A glutamine, flanked by an alanine and a leucine, sits in the largely helical binding site on an ANTAR domain-containing protein from Kocuria. The binder is a 78-residue minibinder with two helices. All structures and binding effects here are computed, not measured, and may be mistaken.

Target: MESEVSSMELTTAIAHVQRMLLDAPAATAAVAQLAEVARDLIPMATGAGVTLVDEHGRPRTTAATDPAVEALDRLQYELGQGPCLTAWDTVSMQRVDDTAEDTRWPDWAKAAVATGLGSVLSTPLVFRGQEVGAIKVYASGPHAFTEHEEHLLDLLAGAAATLLGAAQEPGEIHRLSTSLTSALADRQVILIAVGILMERHQIDREAAHRLLLAETRRRKMPVIVLAACVAGHADDPRL

Starting binder: MSRSSRRRRFRRRRRRRILILANILLYLLRIGIKEARKQGPDALEEMLEAFPEFTEIVVDEIEDEIDDDDERFRRRRR

The two are predicted to dock like this:
């Protein structure tokens, strides 16, 4: 049952992406999807924007969930100031709790207020020590983002940087279909392990999945290795 | 027919393959976030904490394929 659901999810995703790529270049589609992911991830966010840079650090691909974010982001580069540029310079997340009161970037802050942006969170995308872009989320009201939202955005940025940074590495060659197939096979093994843990410990699926992930962190091993142990050696007493 | 022209075409094909993969994974991540949010903030954070490891597995598989292609390409040039 879960194996069939995973296969259907992948087939649906591939078909969706194929249709999307008929209408947009792959890099543009990816940054647009990442902007939507960032907005979905943070409930208080009213919009998001993503910028990828080329090997020279110049913006190459941008997307935003709405035109106001896109315009403000473009203005930031024209002004030479703003939280995204400072995030790049310092390789650190920048939080603006209230654009009306922030004094760090006065010209940018005026534009943000005029656009209706009350708070902003911006973080760099870093792949193998190299900045490859930035994510920004914003909200209409001030004080929309806390340390929790910073943590969530940081987790997304790390994962997204791996995906998008690999595309910018000119000396590497990848096989798309084999890598995707292997990743989905790993998901199937993980789901089997979760099912065994559900039965072994008389817990629900979510609890079993949490147990597996927590144990991978504790043992400092890949989740697929632990899942294979559980799936192939059901009598292993360690879980 | 120049070596520079062939290398540029090869890089563009590789970049496109990786970007297609990124689009598929980002689409799946959107679905996962929406499902996890329905279950509460603990589920969402746990899913996000697992995602970098999943991503690393996929990137490692892609890099292994590149090594295989380079080896086959070099053997065929002779």
């Amino acid at each position: 049952m879960e194996s069939e659901v995973s296969s259907m999810e992948l087939t649906t995703a591939i078909a969706h992406v194929q249709r999307m790529l008929l209408d947009a270049p792959a890099a543009t589609a990816a940054v647009a999807q990442l902007a939507e992911v960032a907005r979905d991830l943070i409930p208080m966010a009213t919009g998001a924007g993503v910028t990828l840079v080329d090997e020279h650090g110049r913006p190459r691909t941008t997307a935003a969930t709405d035109p106001a974010v896109e315009a403000l982001d473009r203005l930031q580069y024209e002004l030479g100031q703003g939280p995204c540029l400072t995030a790049w310079d310092t390789v650190s997340m920048q939080r603006v709790d209230d654009t009306a009161e922030d004094t760090r970037w006065p010209d940018w802050a005026k534009a943000a207020v005029a656009t209706g942006l009350g708070s902003v969170l911006s973080t760099p995308l870093v792949f193998r020590g190299q900045e490859v872009g930035a994510i920004k989320v914003y909200a209409s009201g001030p004080h929309a983002f806390t340390e929790h939202e910073e943590h969530l955005l940081d987790l997304l940025a790390g994962a997204a940087a791996t995906l998008l940074g690999a595309a910018q590495e000119p000396g590497e060659i990848h096989r798309l279909s084999t890598s995707l197939t292997s990743a989905l096979a790993d998901r199937q093994v993980i789901l089997i392990a979760v099912g065994i843990l559900m039965e072994r410990h008389q817990i629900d699926r979510e609890a079993a999945h949490r147990l597996l992930l927590a144990e991978t962190r504790r043992r400092k091993m890949p989740v697929i290795v632990l899942a294979a142990c559980v799936a192939g050696h059901a009598d292993d007493p360690r879980l | 027919m120049s070596r520079s022209s062939r290398r540029r075409r090869f890089r563009r094909r590789r970049r496109r393959r990786i970007l297609i993969l990124a689009n598929i994974l980002l689409y799946l991540l959107r679905i996962g976030i929406k499902e996890a949010r329905k279950q509460g903030p603990d589920a969402l954070e746990e899913m996000l904490e697992a995602f970098p490891e999943f991503t690393e597995i996929v990137v490692d598989e892609i890099e292994d394929e590149i090594d295989d292609d380079d080896e086959r390409f070099r053997r065929r040039r002779r």

The binder's first helix lays N23 against that glutamine, target Q33, and the second adds mostly nonpolar contacts. Each trial alters the working design, initially the starting binder, and is compared with it.

Our model suggests that I18→V, I33→W and I62→L together greatly hinder recognition, leaving no reliable pose. On the first helix, I18 rests on target A166 and A167, and I33 on target D40 and L41; I62 has no stable partner. Valine may reach too little or tryptophan may crowd the surface, but these effects cannot be separated.

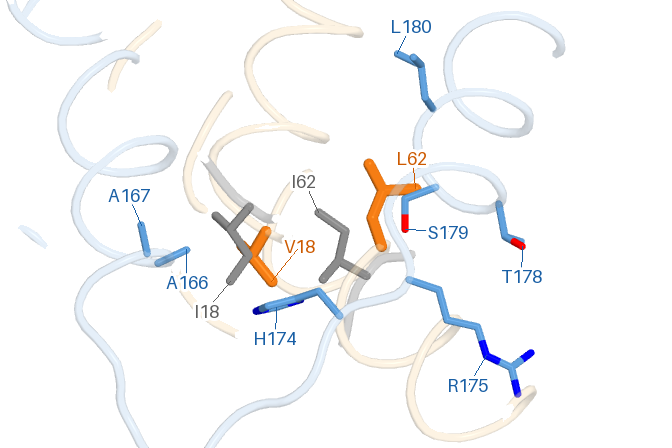
I18→V and I62→L near target A166, A167 and H174, with old side chains gray, new ones orange and target residues blue. Here and below, any dashes link polar atoms that lie close in one sampled model; only those that persist from model to model count as bonds in the text.

For R15→I, L25→G and R30→F, the predicted change in binding is a large decrease, and placement becomes uncertain. R15 only grazes the target, whereas L25 packs against target L163 and R30 forms salt bridges with target E36 and D40. Phenylalanine cannot pair with these acids, and glycine removes a side chain while tending to weaken helices.

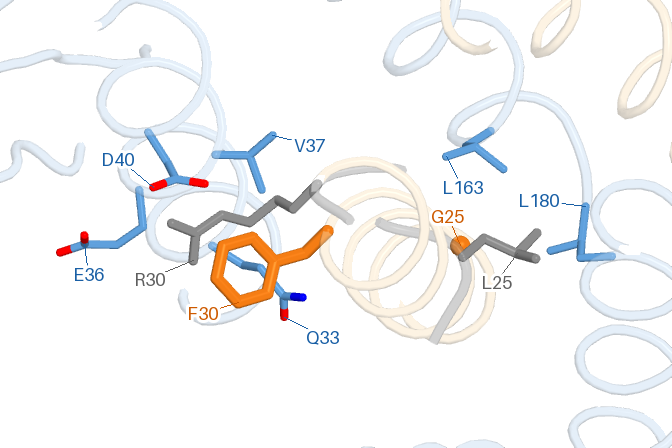
R30→F and L25→G beside target E36, D40 and L163.

With I20→W, L48→V and R72→L, affinity will probably decrease. W20 trades isoleucine's contacts with target L21 and L176 for target D23 and P25, plus backbone hydrogen bonds. V48 keeps target L155 but exchanges L41 for L152, and position 72 stays out of contact. The pose shifts and binder N23 loses hydrogen bonds to target A26 and Q33, which may outweigh the gains.

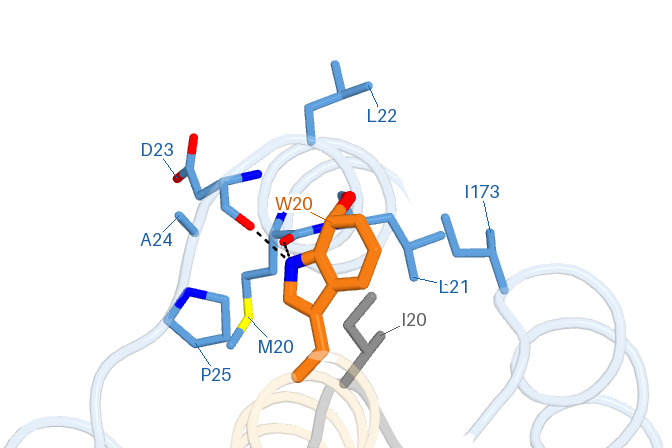
I20→W near target M20, L21, D23 and P25.

For the binder carrying R14→Q, Y27→S and L44→A, predicted association is strongly disfavored, with no dependable pose. The original residues lie against target E172, target A13 and H16, and target L41, respectively. Every replacement is smaller, so lost packing is a plausible cause.

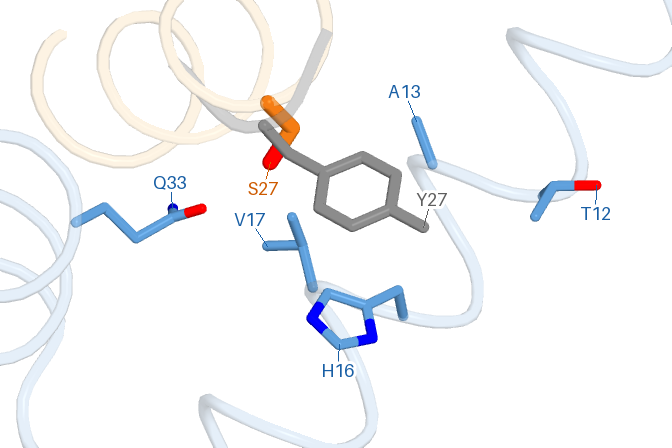
Y27→S beside target A13 and H16.

For the L19→Y variant, the interface is predicted to bind much worse and no longer has a clear arrangement. Binder L19 fits against target A26, A27 and A167. These alanines let the first helix approach closely, probably leaving too little room for an aromatic ring.

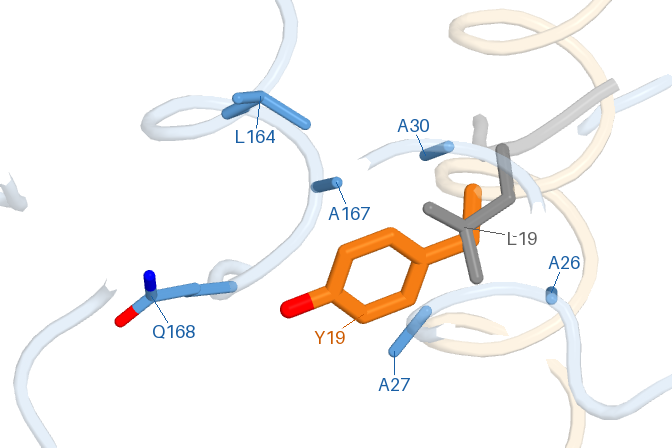
L19→Y among target A26, A27 and A167.

The I66→L variant is expected to engage the target far less strongly than the working design, without a settled pose. I66, on the second helix, merely brushes target I173, so the contacts do not explain the loss.

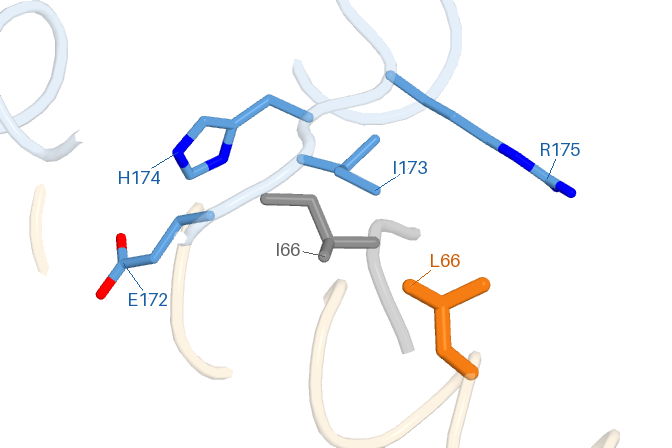
I66→L near target I173, H174 and R175.

Our model suggests that E46→R, F54→L and D69→S severely impair recognition and leave the binder's position unresolved. None of these second-helix residues contacts the target consistently beforehand. An effect on the binder's own fold or charge is possible but unproven.

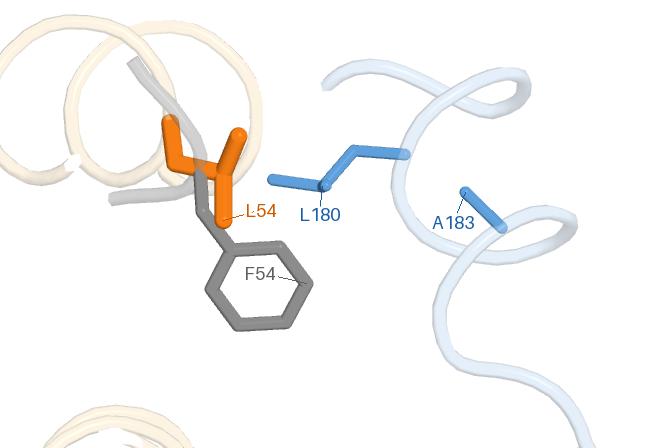
F54→L near target L180 and A183.

For R15→L, R16→S and I62→A, computed binding falls sharply and no credible pose emerges. R15 lightly touches target A167 and Q168, R16 skims target L21 and A26, and I62 has no regular contact. Such marginal contacts offer little explanation, and the starting binder remains the working design.

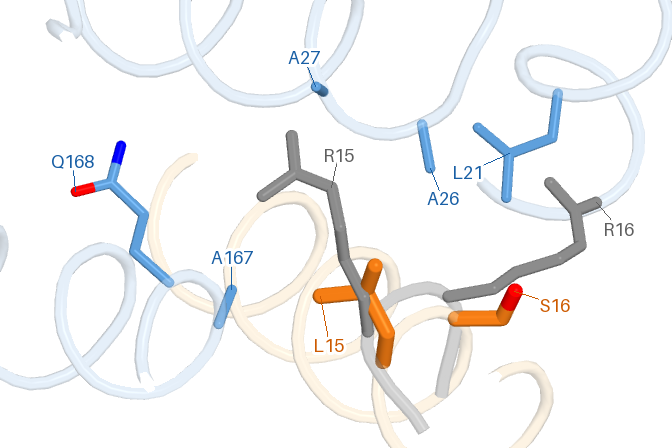
R15→L and R16→S near target L21, A26, A167 and Q168.

With R37→H, affinity will probably increase. Near the end of the first helix, arginine hydrogen-bonds to the backbone of target D40 and packs against P43. Histidine keeps both interactions and also bonds to the backbone of target L41, suggesting that its compact ring suits this edge. The pose shifts, bringing binder L44 onto target L152, although binder R30 now approaches the like-charged target R39. H37 enters the working design.

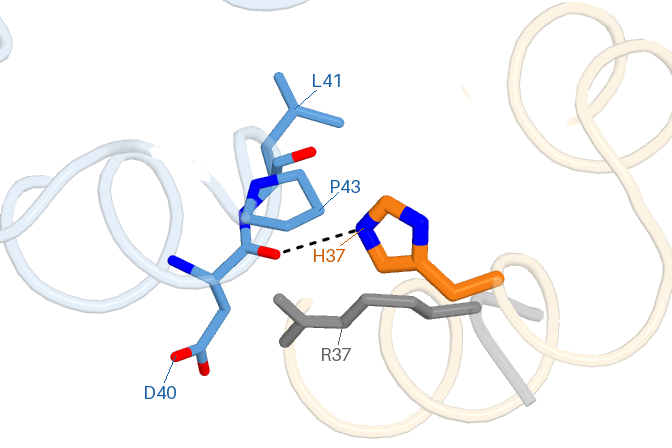
R37→H beside target D40, L41 and P43.

For the binder carrying R15→N, L19→V and L26→F, modelled association is heavily disfavored and the pose is indeterminate. R15 now contacts target A167, L19 occupies its alanine patch, and L26 nestles among target A30, Q33, L34 and L163. Valine may underfill the patch that tyrosine seems to overfill, and phenylalanine may be too bulky for its niche.

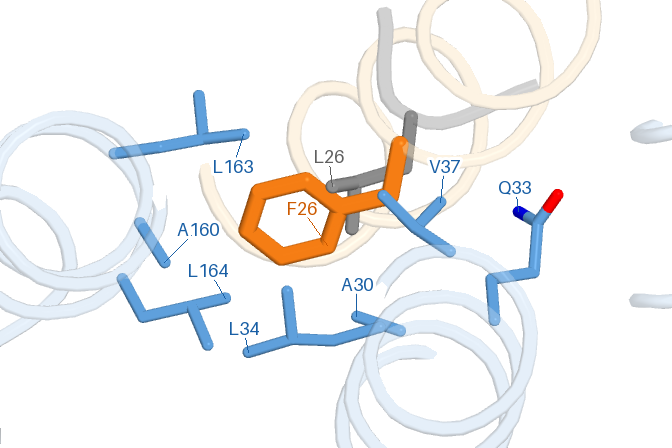
L26→F among target A30, Q33, L34 and L163.

For the variant with I18→Y, I62→L and D67→Q, the interface is predicted to bind better. Y18 retains target A166 and A167 and extends to loop residues P170 and I173. L62 gains a contact with target L10, Q67 has no steady partner, and binder E49 loses target L155. Broader packing may account for the gain, though no change is isolated. All three are kept, and I62→L, also present in the first trial, is evidently tolerable in this setting.

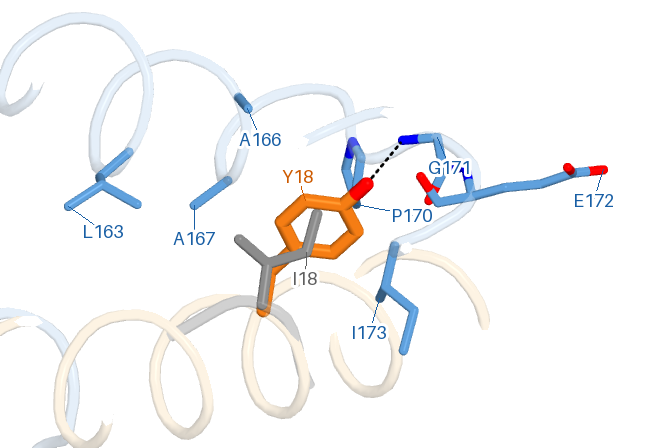
I18→Y beside target A166, A167, P170 and I173.

The variant with N23→Y, R30→S and V59→P is expected to engage the target much less strongly, with no trustworthy pose. N23 hydrogen-bonds to target Q33 and the backbone of A26 and A30, a close fit that tyrosine is unlikely to reproduce. Serine forfeits R30's salt bridges, and proline may bend the second helix where V59 meets target I173 and H174.

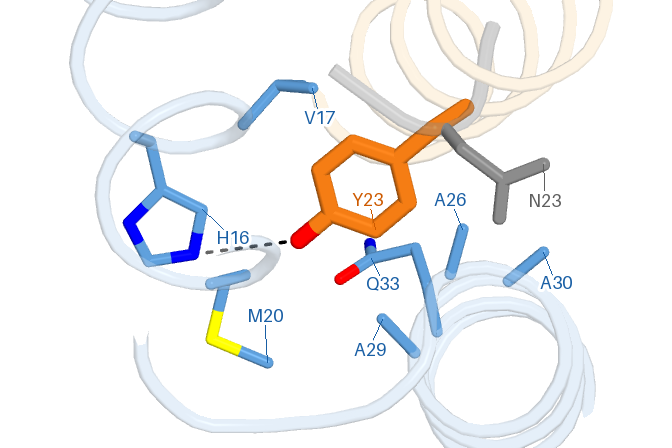
N23→Y among target V17, A26, A30 and Q33.

Our model suggests that I20→M, F51→W and T55→W markedly weaken recognition, leaving the complex poorly defined. I20 contacts target L21, F51 covers target A159, L163 and L180, and T55 meets target L176 and L180. Two tryptophans a helical turn apart may overcrowd this nonpolar surface.

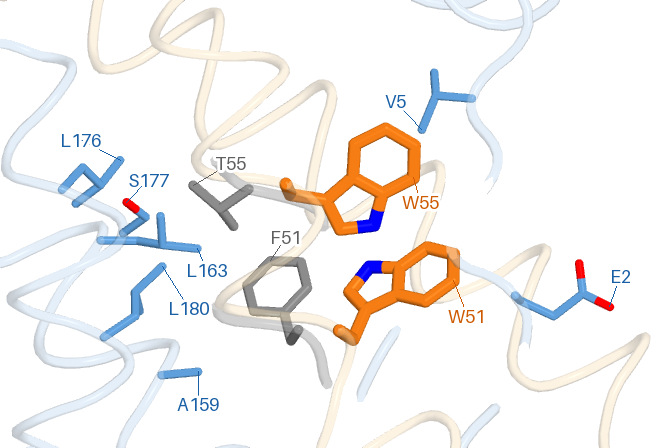
T55→W and F51→W near target A159, L163, L176 and L180.

For E53→A, the predicted change in binding is a decrease. Neither side chain holds a contact with the target, but nearby binder F51 loses target A159, which suggests an indirect effect on second-helix packing.

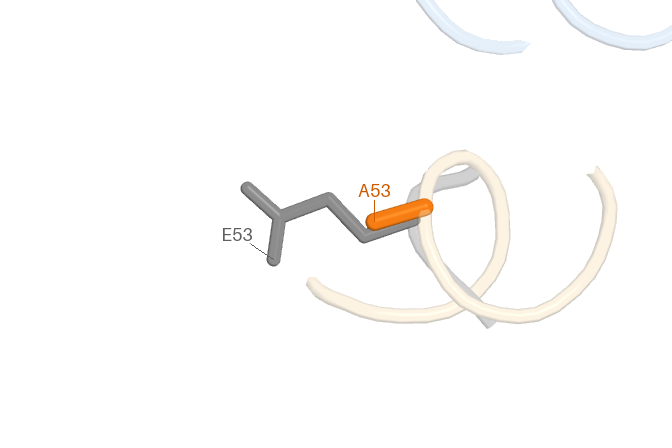
E53→A, with no target residue close enough to be drawn.

With E63→S, affinity will probably decline. Glutamate grazes target I173 and H174, whereas serine has no lasting contact. In the shifted pose, binder Y18, L21 and F51 lose target P170, I173 and L180, respectively. A new hydrogen bond from Y18 to the backbone of target L163 and a restored contact between binder E49 and target L155 apparently fail to compensate.

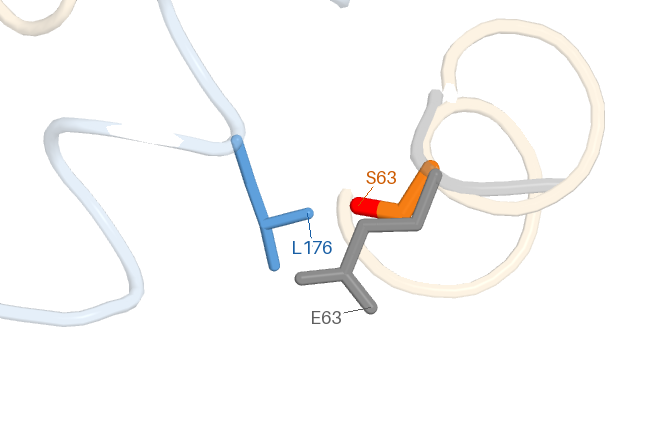
E63→S near target L176.

For the binder carrying I24→M, predicted association is far less favorable, and no pose is well supported. I24, on the first helix, packs against target I14 and V17. Methionine is also nonpolar, so the loss probably reflects a preference for isoleucine's compact, branched shape.

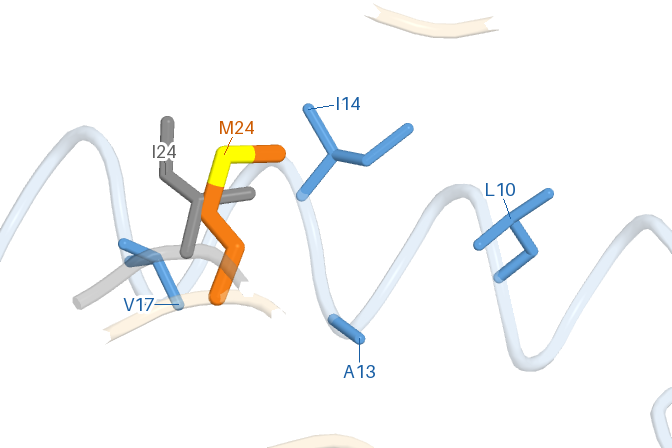
I24→M beside target I14 and V17.

For the R30→V variant, the interface is modelled to bind much worse, with no reliable placement. Valine removes the repulsion from target R39, but also the salt bridges to E36 and D40, and is probably too short to match arginine's packing on V37. This single change supports a role for R30 in the earlier losses involving phenylalanine and serine.

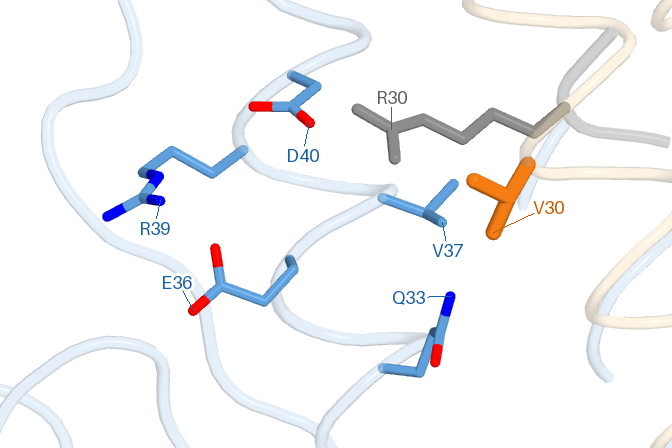
R30→V near target E36, V37, R39 and D40.

The variant with E45→I, P52→R and D60→E is expected to engage the target more strongly than the working design. I45 still packs against target H151 but gives up glutamate's hydrogen bond. R52 meets target G158 and A159, whereas proline touches L180, T181 and L184; position 60 stays out of contact. The pose shifts, and binder R14 gains hydrogen bonds to the backbone of target A166, A167 and E169, while binder Y18, L21 and F51 lose target P170, I173 and L180. Replacing proline may help the second helix settle, but the contributions are not separable. All three changes are kept.

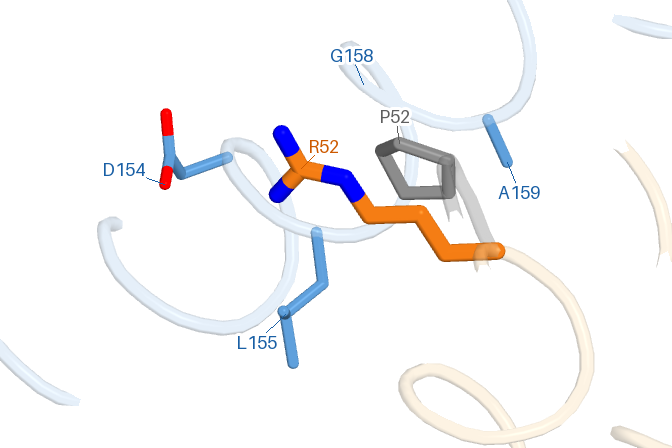
P52→R near target L155, G158 and A159.

This last variant is the best overall and is predicted to bind far better than the starting binder, with a confidently modelled interface. It carries I18→Y, R37→H, E45→I, P52→R, D60→E, I62→L and D67→Q.

Final binder: MSRSSRRRRFRRRRRRRYLILANILLYLLRIGIKEAHKQGPDALIEMLEAFREFTEIVVEELEDEIQDDDERFRRRRR

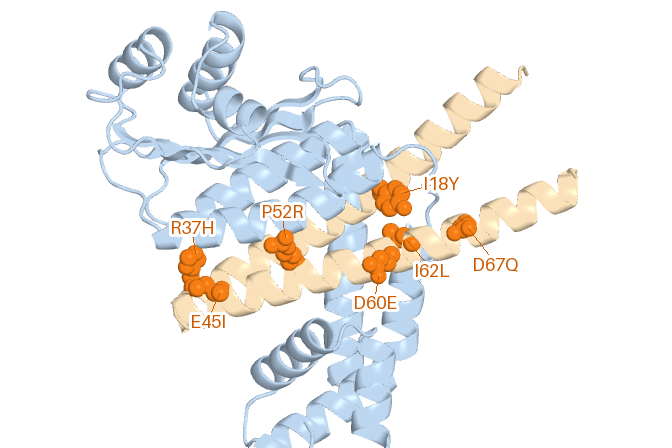
The final complex, with the target pale blue, the binder pale orange and side chains that differ from the start as orange spheres.

The predictions favor a closely fitted nonpolar first helix with polar anchors. Single changes support leucine at binder position 19 against the target's alanines, isoleucine at 24 against target I14 and V17, arginine at 30 for target E36 and D40, and histidine at 37 for the backbone of target D40 and L41. They also favor keeping E53, E63 and I66; in the final model, E63 pairs with target R128 and I66 lies along target residues 173 to 175.

Evidence from grouped changes is weaker. It favors binder N23 for hydrogen bonding around target Q33, R14 for the backbone near target A167, and Y18 over target A166 and A167. Binder L25, L26 and F51 supply nonpolar cover for target L163, and L44 and L48 do so for target L41. The predictions argue against added bulk in the tight center, loss of the charged side chain at position 30, and probably glycine or proline within the helices. Even conservative or peripheral changes can carry a large predicted cost.